A binder for this site, on a cytoplasmic protein from Vibrionaceae, faces a problem of mixed chemistry. Helix and strand run side by side, presenting hydrophobic side chains among lysines, acidic residues and amides. Covering the greasy surface pays only if the polar groups nearby keep their water or find new partners.

Target sequence: MKESITTTVTVSGNGNTKQAAFSSALNNIQKTILKDNEQVILRIEPVDVKLINAEKKERIEKFMFFFLPRNKTSYSVTLDVTVNVTIINIDQLDFKSI

The starting design, a helical minibinder of 92 residues: SNIVAVIAVLFSDDGDGAAPAGGVPGILNLYLFLQFWLIVALRRGEPGVRAAFRKHLRHLRRFYRANRHKMSARDQRLARRAIRRAERELAQ

All structures and binding effects here were computed, so experiments might show something different. Each round applied its swaps to the best design so far.

## Round 1: The loop and helix 2

The binder first received D13I + I27L + L30Q, one swap in the loop after helix 1 and two in helix 2. The start had no reliable placement on the target, so the old residues had no assignable contacts. The modeled complex suggested that these swaps loosened binding. The variant's placement was also uncertain, leaving the loss unexplained.

## Round 2: Two phenylalanines

D13S + F33I + F36L removed the binder's loop charge at position 13 and made two helix 2 aromatics aliphatic, all at positions without known partners. Predicted binding was worse than that of the start. No convincing binding mode emerged, and no single swap could be blamed.

## Round 3: Proline and tyrosines

I27P + L30Y + F36Y changed three hydrophobic residues of binder helix 2, whose contacts were still undefined. The set was computed to be unfavorable for binding. Proline can disrupt a helix, but without a trustworthy complex that explanation remained a guess.

## Round 4: Basic side chains

F11R + L30Y + F33K replaced phenylalanines in binder helices 1 and 2 with positive charges and tried tyrosine again at position 30. What the old residues touched was unknown. The model suggested looser binding than for the start. The binder again found no definite position from which to read a cause.

## Round 5: Position 13 alone

D13Y exchanged the binder's loop aspartate, which had no established partner, for an aromatic ring. Binding was predicted to be worse than that of the start. The docking stayed ambiguous, and the starting sequence remained the best design so far.

## Round 6: Position 37

W37A cut a tryptophan in binder helix 2, its contacts likewise unresolved, back to a methyl group. The swap was predicted to be strongly favorable for binding and was carried forward.

The binder now took a defined position, with A37 grazing the target strand at P46, V47, D48 and V49. Alanine contributes little surface itself, so the likely explanation is that the bulky indole had kept the helix from seating against this strand.

## Round 7: A loop glycine

G23Q added a side chain at a binder loop position that made no lasting contact. The modeled complex suggested essentially no change in binding, and the glycine stayed. The glutamine only brushed target N16, T17 and A20, probably too lightly to matter.

## Round 8: Position 27

I27Y replaced a binder isoleucine that rested on target Q19. Predicted binding was on par with that of the best design so far, and the swap was not kept. The tyrosine hydrogen-bonded to target T17 and lay against Q19 and A20, while binder V6 lost touch with target K50. An exposed hydrogen bond competes with water, which may explain why it brought no clear gain.

## Round 9: A helical glycine

G26A added a methyl group in binder helix 2, where the glycine made a backbone hydrogen bond with target S23. The swap was computed to be neutral for binding and was left behind. That bond survived and binder A37 settled against target P46, but binder L10 lost its backbone hydrogen bond with target Q19. These small shifts may have cancelled.

## Round 10: Along helix 1

V6I + V9D + F11S altered the binder's first helix. V6 had nestled among target F22, V49, K50 and L51, V9 had leaned on L51, and F11 had skimmed Q19. The model suggested much looser binding, and the swaps were dropped.

Binder I6 retained only target F22 and V49, D9 left L51 for a salt bridge with K18, and S11 had no regular partner. Binder N2 and I3 lost their holds on target D48 and V49, respectively, although binder F33 gained contact with V49. The salt bridge apparently could not repay helix 1's reduced grip on the strand, though the swaps' separate effects were unknown.

## Round 11: Facing the strand

F36E + A37I + V40R changed binder helix 2, where F36 had covered target E45 and P46, A37 had grazed P46 through V49, and V40 had met V47. Predicted binding was better than that of the best design so far, and all three swaps were carried forward with the new isoleucine in place of the alanine.

Binder I37 now fitted against that whole stretch from P46 to V49. R40 kept the contact with target V47, formed a salt bridge with E45 and hydrogen-bonded to the P46 backbone, while binder E36 still rested on P46. Binder N2 and I3 gave up packing against target D48 and V49. Isoleucine plausibly filled space that alanine left empty and tryptophan overfilled, but the gain belonged to the set as a whole.

## Round 12: Aspartates in the loop

In S12D + G15D + I83M, only binder S12 had engaged the target, through side-chain and backbone hydrogen bonds with K18. The combination was predicted to be neutral for binding and was not adopted. D12 made a salt bridge with the same lysine, probably an even trade, while D15 and M83 stayed uninvolved. Binder V9 gained a backbone hydrogen bond with target K18, and V6 slipped off target L51.

## Round 13: Position 10

L10I moved the branch point of a binder leucine that lay across target K18, Q19 and F22 and made a backbone hydrogen bond with Q19. The modeled complex suggested about the same binding, so leucine stayed. Isoleucine lost K18, and binder V6 lost target L51, but the interactions with Q19 and F22 persisted and apparently sufficed.

## Round 14: Valine and methionines

N2V + L10M + I37M involved both of the binder's interface helices. N2 had hydrogen-bonded to target D48 and touched K50, L10 had spanned K18, Q19 and F22, and I37 had covered P46 through V49. Predicted binding was far worse than that of the best design so far, which stood.

The binder could no longer be placed reliably. Valine cannot make asparagine's side-chain hydrogen bond, and flexible methionines may fit less snugly than branched residues, but any of the three could have been responsible.

## Round 15: An amide at position 26

G26N put asparagine at the binder glycine whose backbone bonded to target S23. The swap was computed to be neutral for binding and was not retained. The hydrogen bond gave way to glancing contacts with target S23 and N27, while binder L30 reached S23. Together with the alanine result, this suggested a tolerant position.

## Round 16: Positions 2, 11 and 20

N2Y + F11L + P20V replaced the binder asparagine that engaged target D48 and K50, the phenylalanine that skimmed Q19, and a loop proline with no regular partner. The model suggested greatly loosened binding, and the set was discarded. No dependable binding mode remained. As in round 14, N2 had been replaced, which made it a suspect without isolating it.

## Round 17: Helices 2, 3 and 4

L38A + H56L + D75N changed one residue in each of these binder helices, none in sustained contact with the target. Predicted binding was on par with that of the best design so far, which was retained. The new side chains also stayed out of the interface, the likely reason. A backbone hydrogen bond appeared between binder V9 and target K18, and one between binder L10 and target Q19 disappeared.

## Round 18: Position 11 alone

F11L replaced just the binder phenylalanine that lightly touched target Q19. It was predicted to be neutral for binding and was not kept. Leucine touched Q19 just as lightly, while binder V9 gained a backbone hydrogen bond with target K18 and V6 lost target L51. The loss in round 16 therefore pointed to N2Y, P20V or the swaps acting together.

## What the target wants

The best design overall differed from the start by F36E + W37I + V40R. It had a well-defined modeled interface and was predicted to bind far better than the start.

Its sequence: SNIVAVIAVLFSDDGDGAAPAGGVPGILNLYLFLQEILIRALRRGEPGVRAAFRKHLRHLRRFYRANRHKMSARDQRLARRAIRRAERELAQ

The predictions favor a hydrophobic core supplied by two binder helices. On helix 1, aliphatic V6, V9 and L10 together cover target F22, V49 and L51, with L10 also reaching K18 and Q19. On helix 2, I27 and L30 meet target Q19, L30 also meets F22, and aromatic F33 sits against L26, I29, P46 and V81. Size seems to matter most clearly at binder position 37, where alanine was strongly preferred to tryptophan and the best design held a medium, branched isoleucine.

Around that core, the models favor polar partners for the target's charges: binder N2 for D48, R40 for E45, and serine or aspartate at position 12 for K18. The individual worth of N2, E36, I37 and R40 was never isolated. Single swaps at binder positions 11, 23, 26 and 27 made little predicted difference. The predictions argue against a bulky ring at position 37 and, less certainly because the swaps came in groups, against putting charge on the hydrophobic face of helix 1 or giving up the asparagine at position 2.

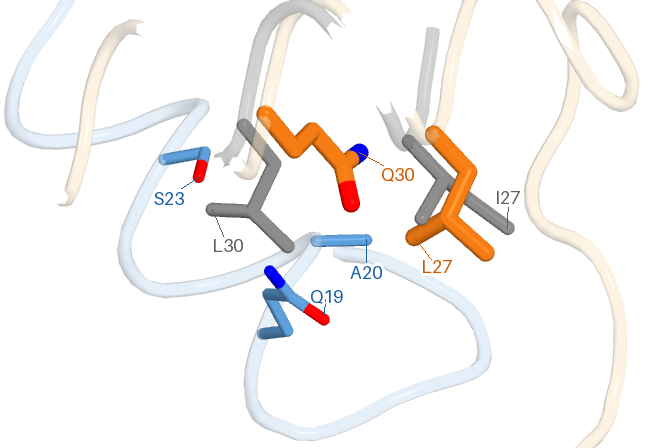
Round 1's L30Q + I27L are shown near target Q19, A20 and S23, with the old binder laid onto the new pose, old side chains gray, new ones orange and target residues blue. In every panel, a dashed line is a polar contact in that particular model; the text counts only contacts that most of the models share.



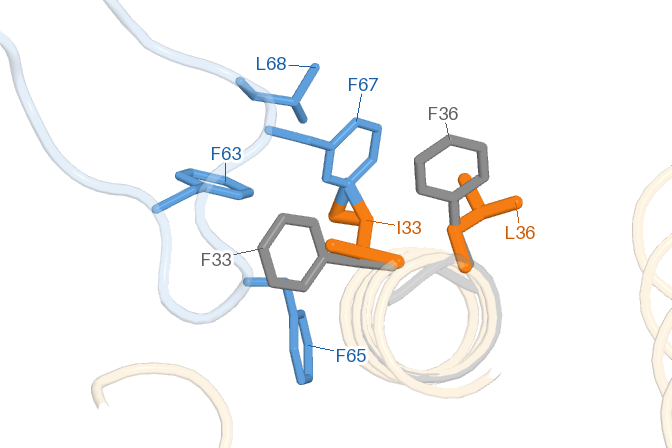
Round 2's F33I + F36L are shown with target F63, F65, F67 and L68, the old binder laid onto the new pose.



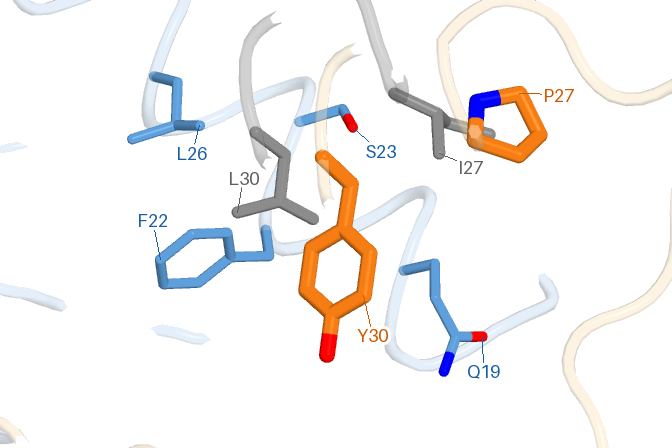
Round 3's L30Y + I27P are shown with target Q19, F22, S23 and L26.



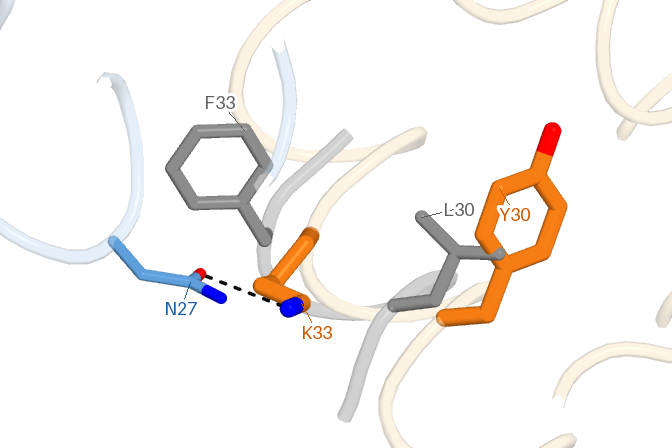
Round 4's F33K + L30Y are shown with target N27, the old binder laid onto the new pose.



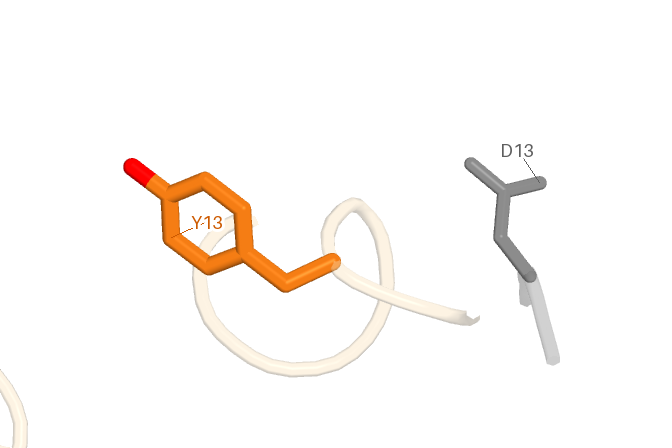
Round 5's D13Y is shown with the old binder laid onto the new pose and no target residue close enough to draw.



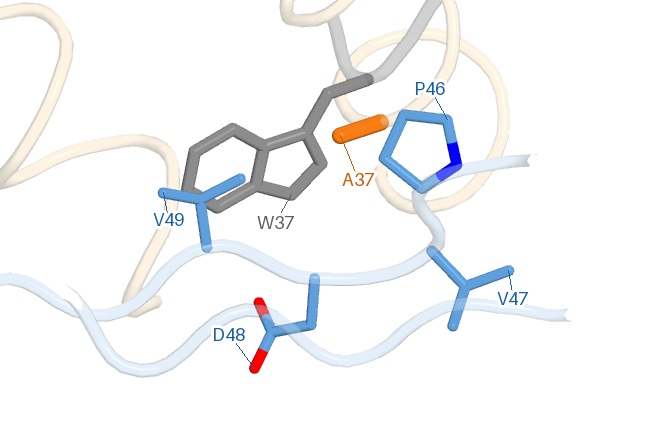
Round 6's W37A is shown with target P46, V47, D48 and V49.



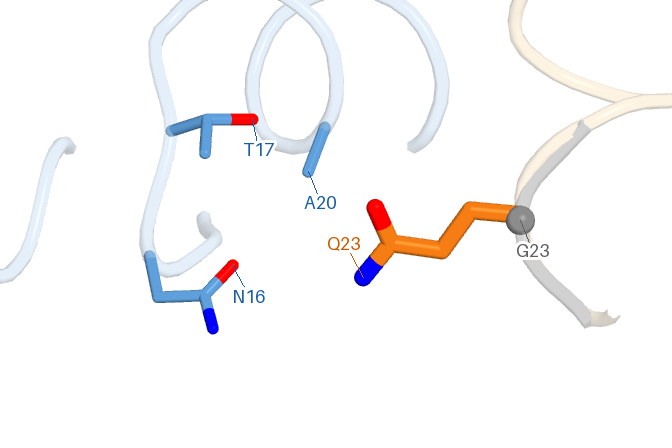
Round 7's G23Q is shown with target N16, T17 and A20.



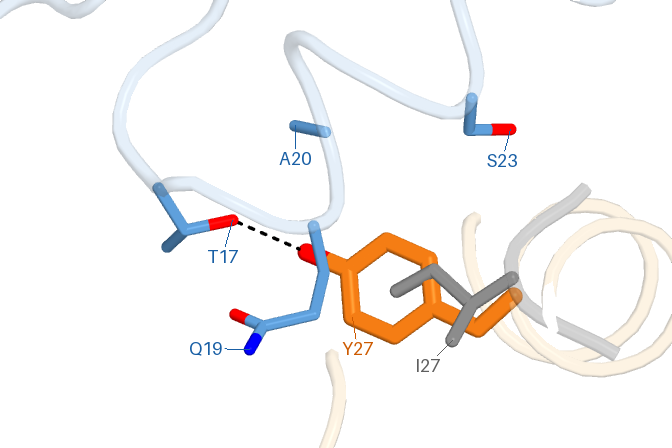
Round 8's I27Y is shown with target T17, Q19, A20 and S23.



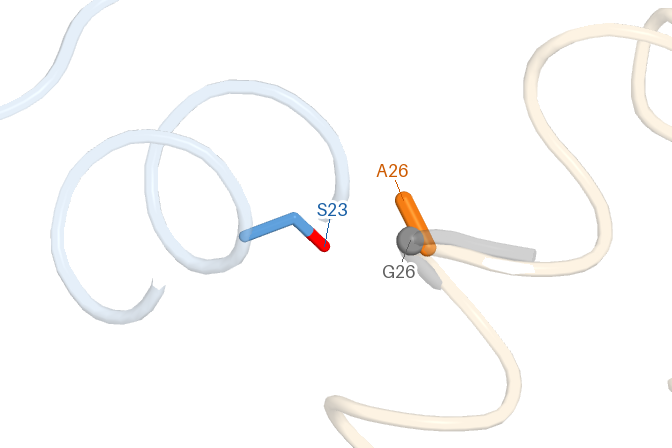
Round 9's G26A is shown with target S23.



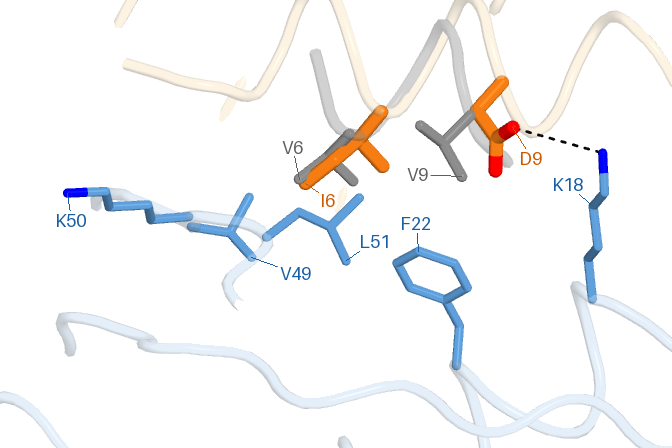
Round 10's V6I + V9D are shown with target K18, F22, V49, K50 and L51.



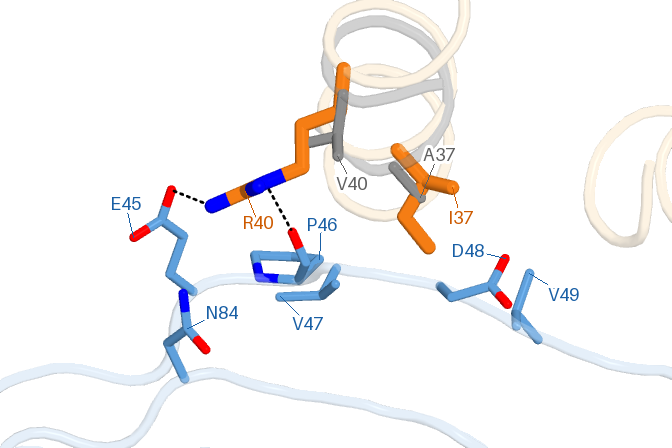
Round 11's A37I + V40R are shown with target E45 through V49 and N84.



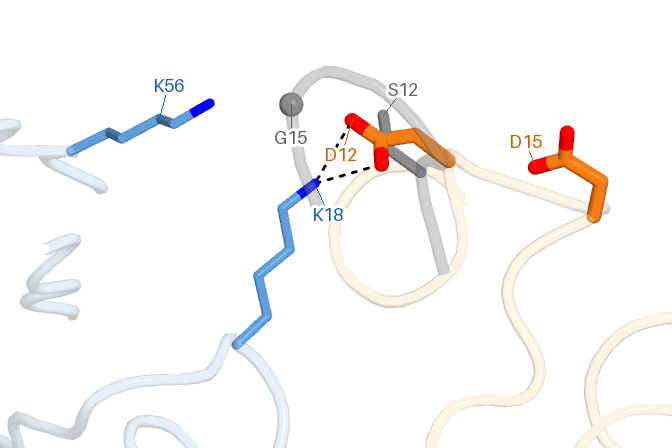
Round 12's S12D + G15D are shown with target K18 and K56.



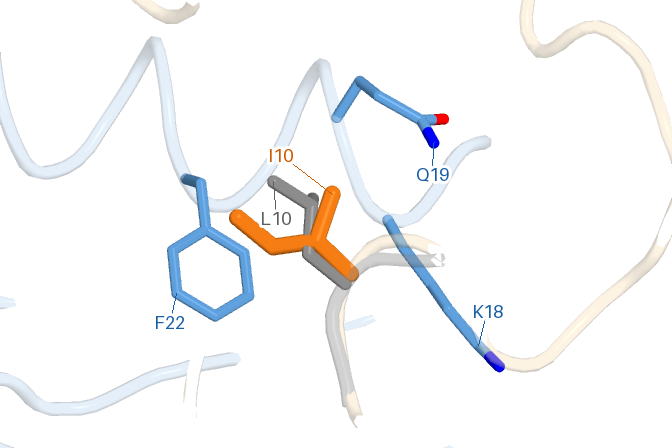
Round 13's L10I is shown with target K18, Q19 and F22.



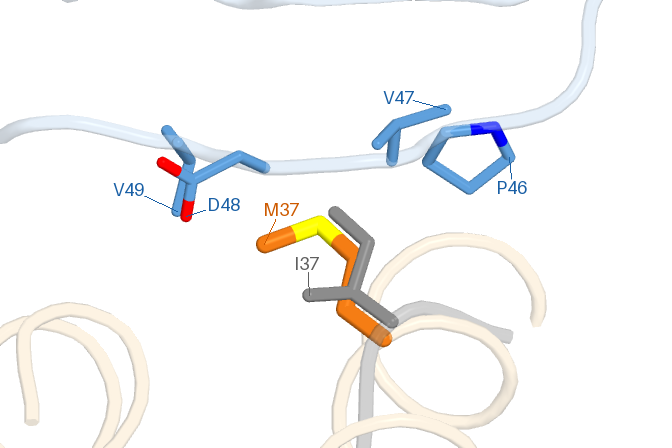
Round 14's I37M is shown with target P46 through V49.



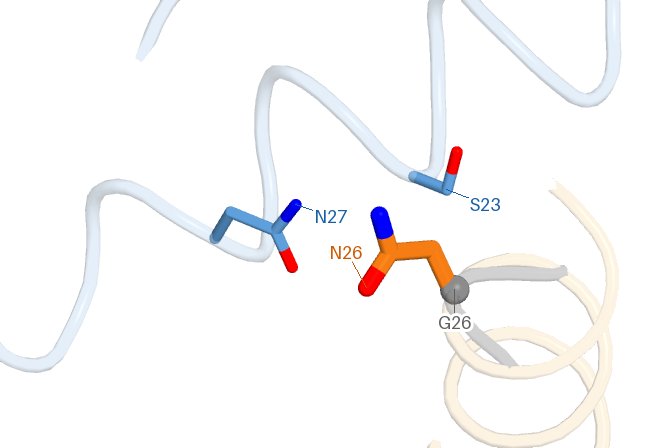
Round 15's G26N is shown with target S23 and N27.



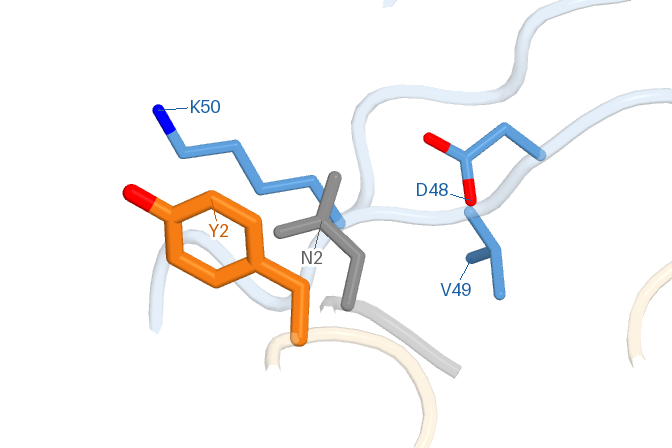
Round 16's N2Y is shown with target D48, V49 and K50.



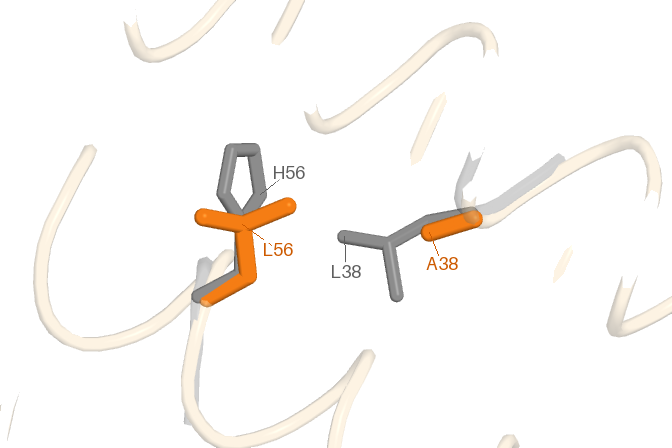
Round 17's L38A + H56L are shown with no target residue close enough to draw.



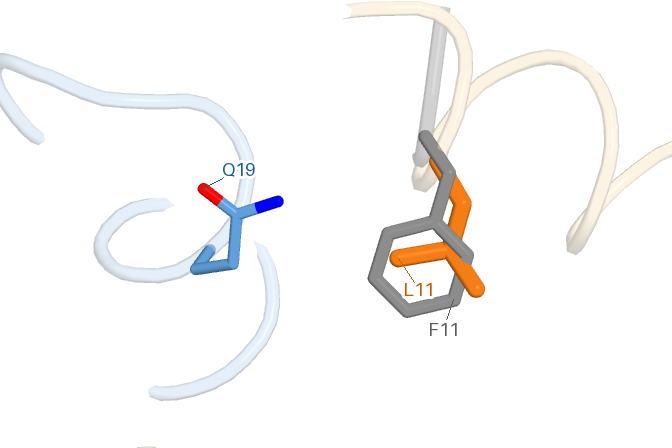
Round 18's F11L is shown with target Q19.



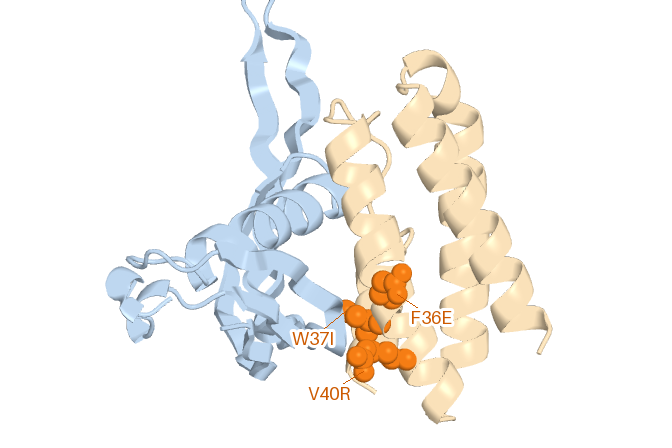
The whole final complex is shown with the target pale blue, the binder pale orange and the side chains that differ from the start as orange spheres.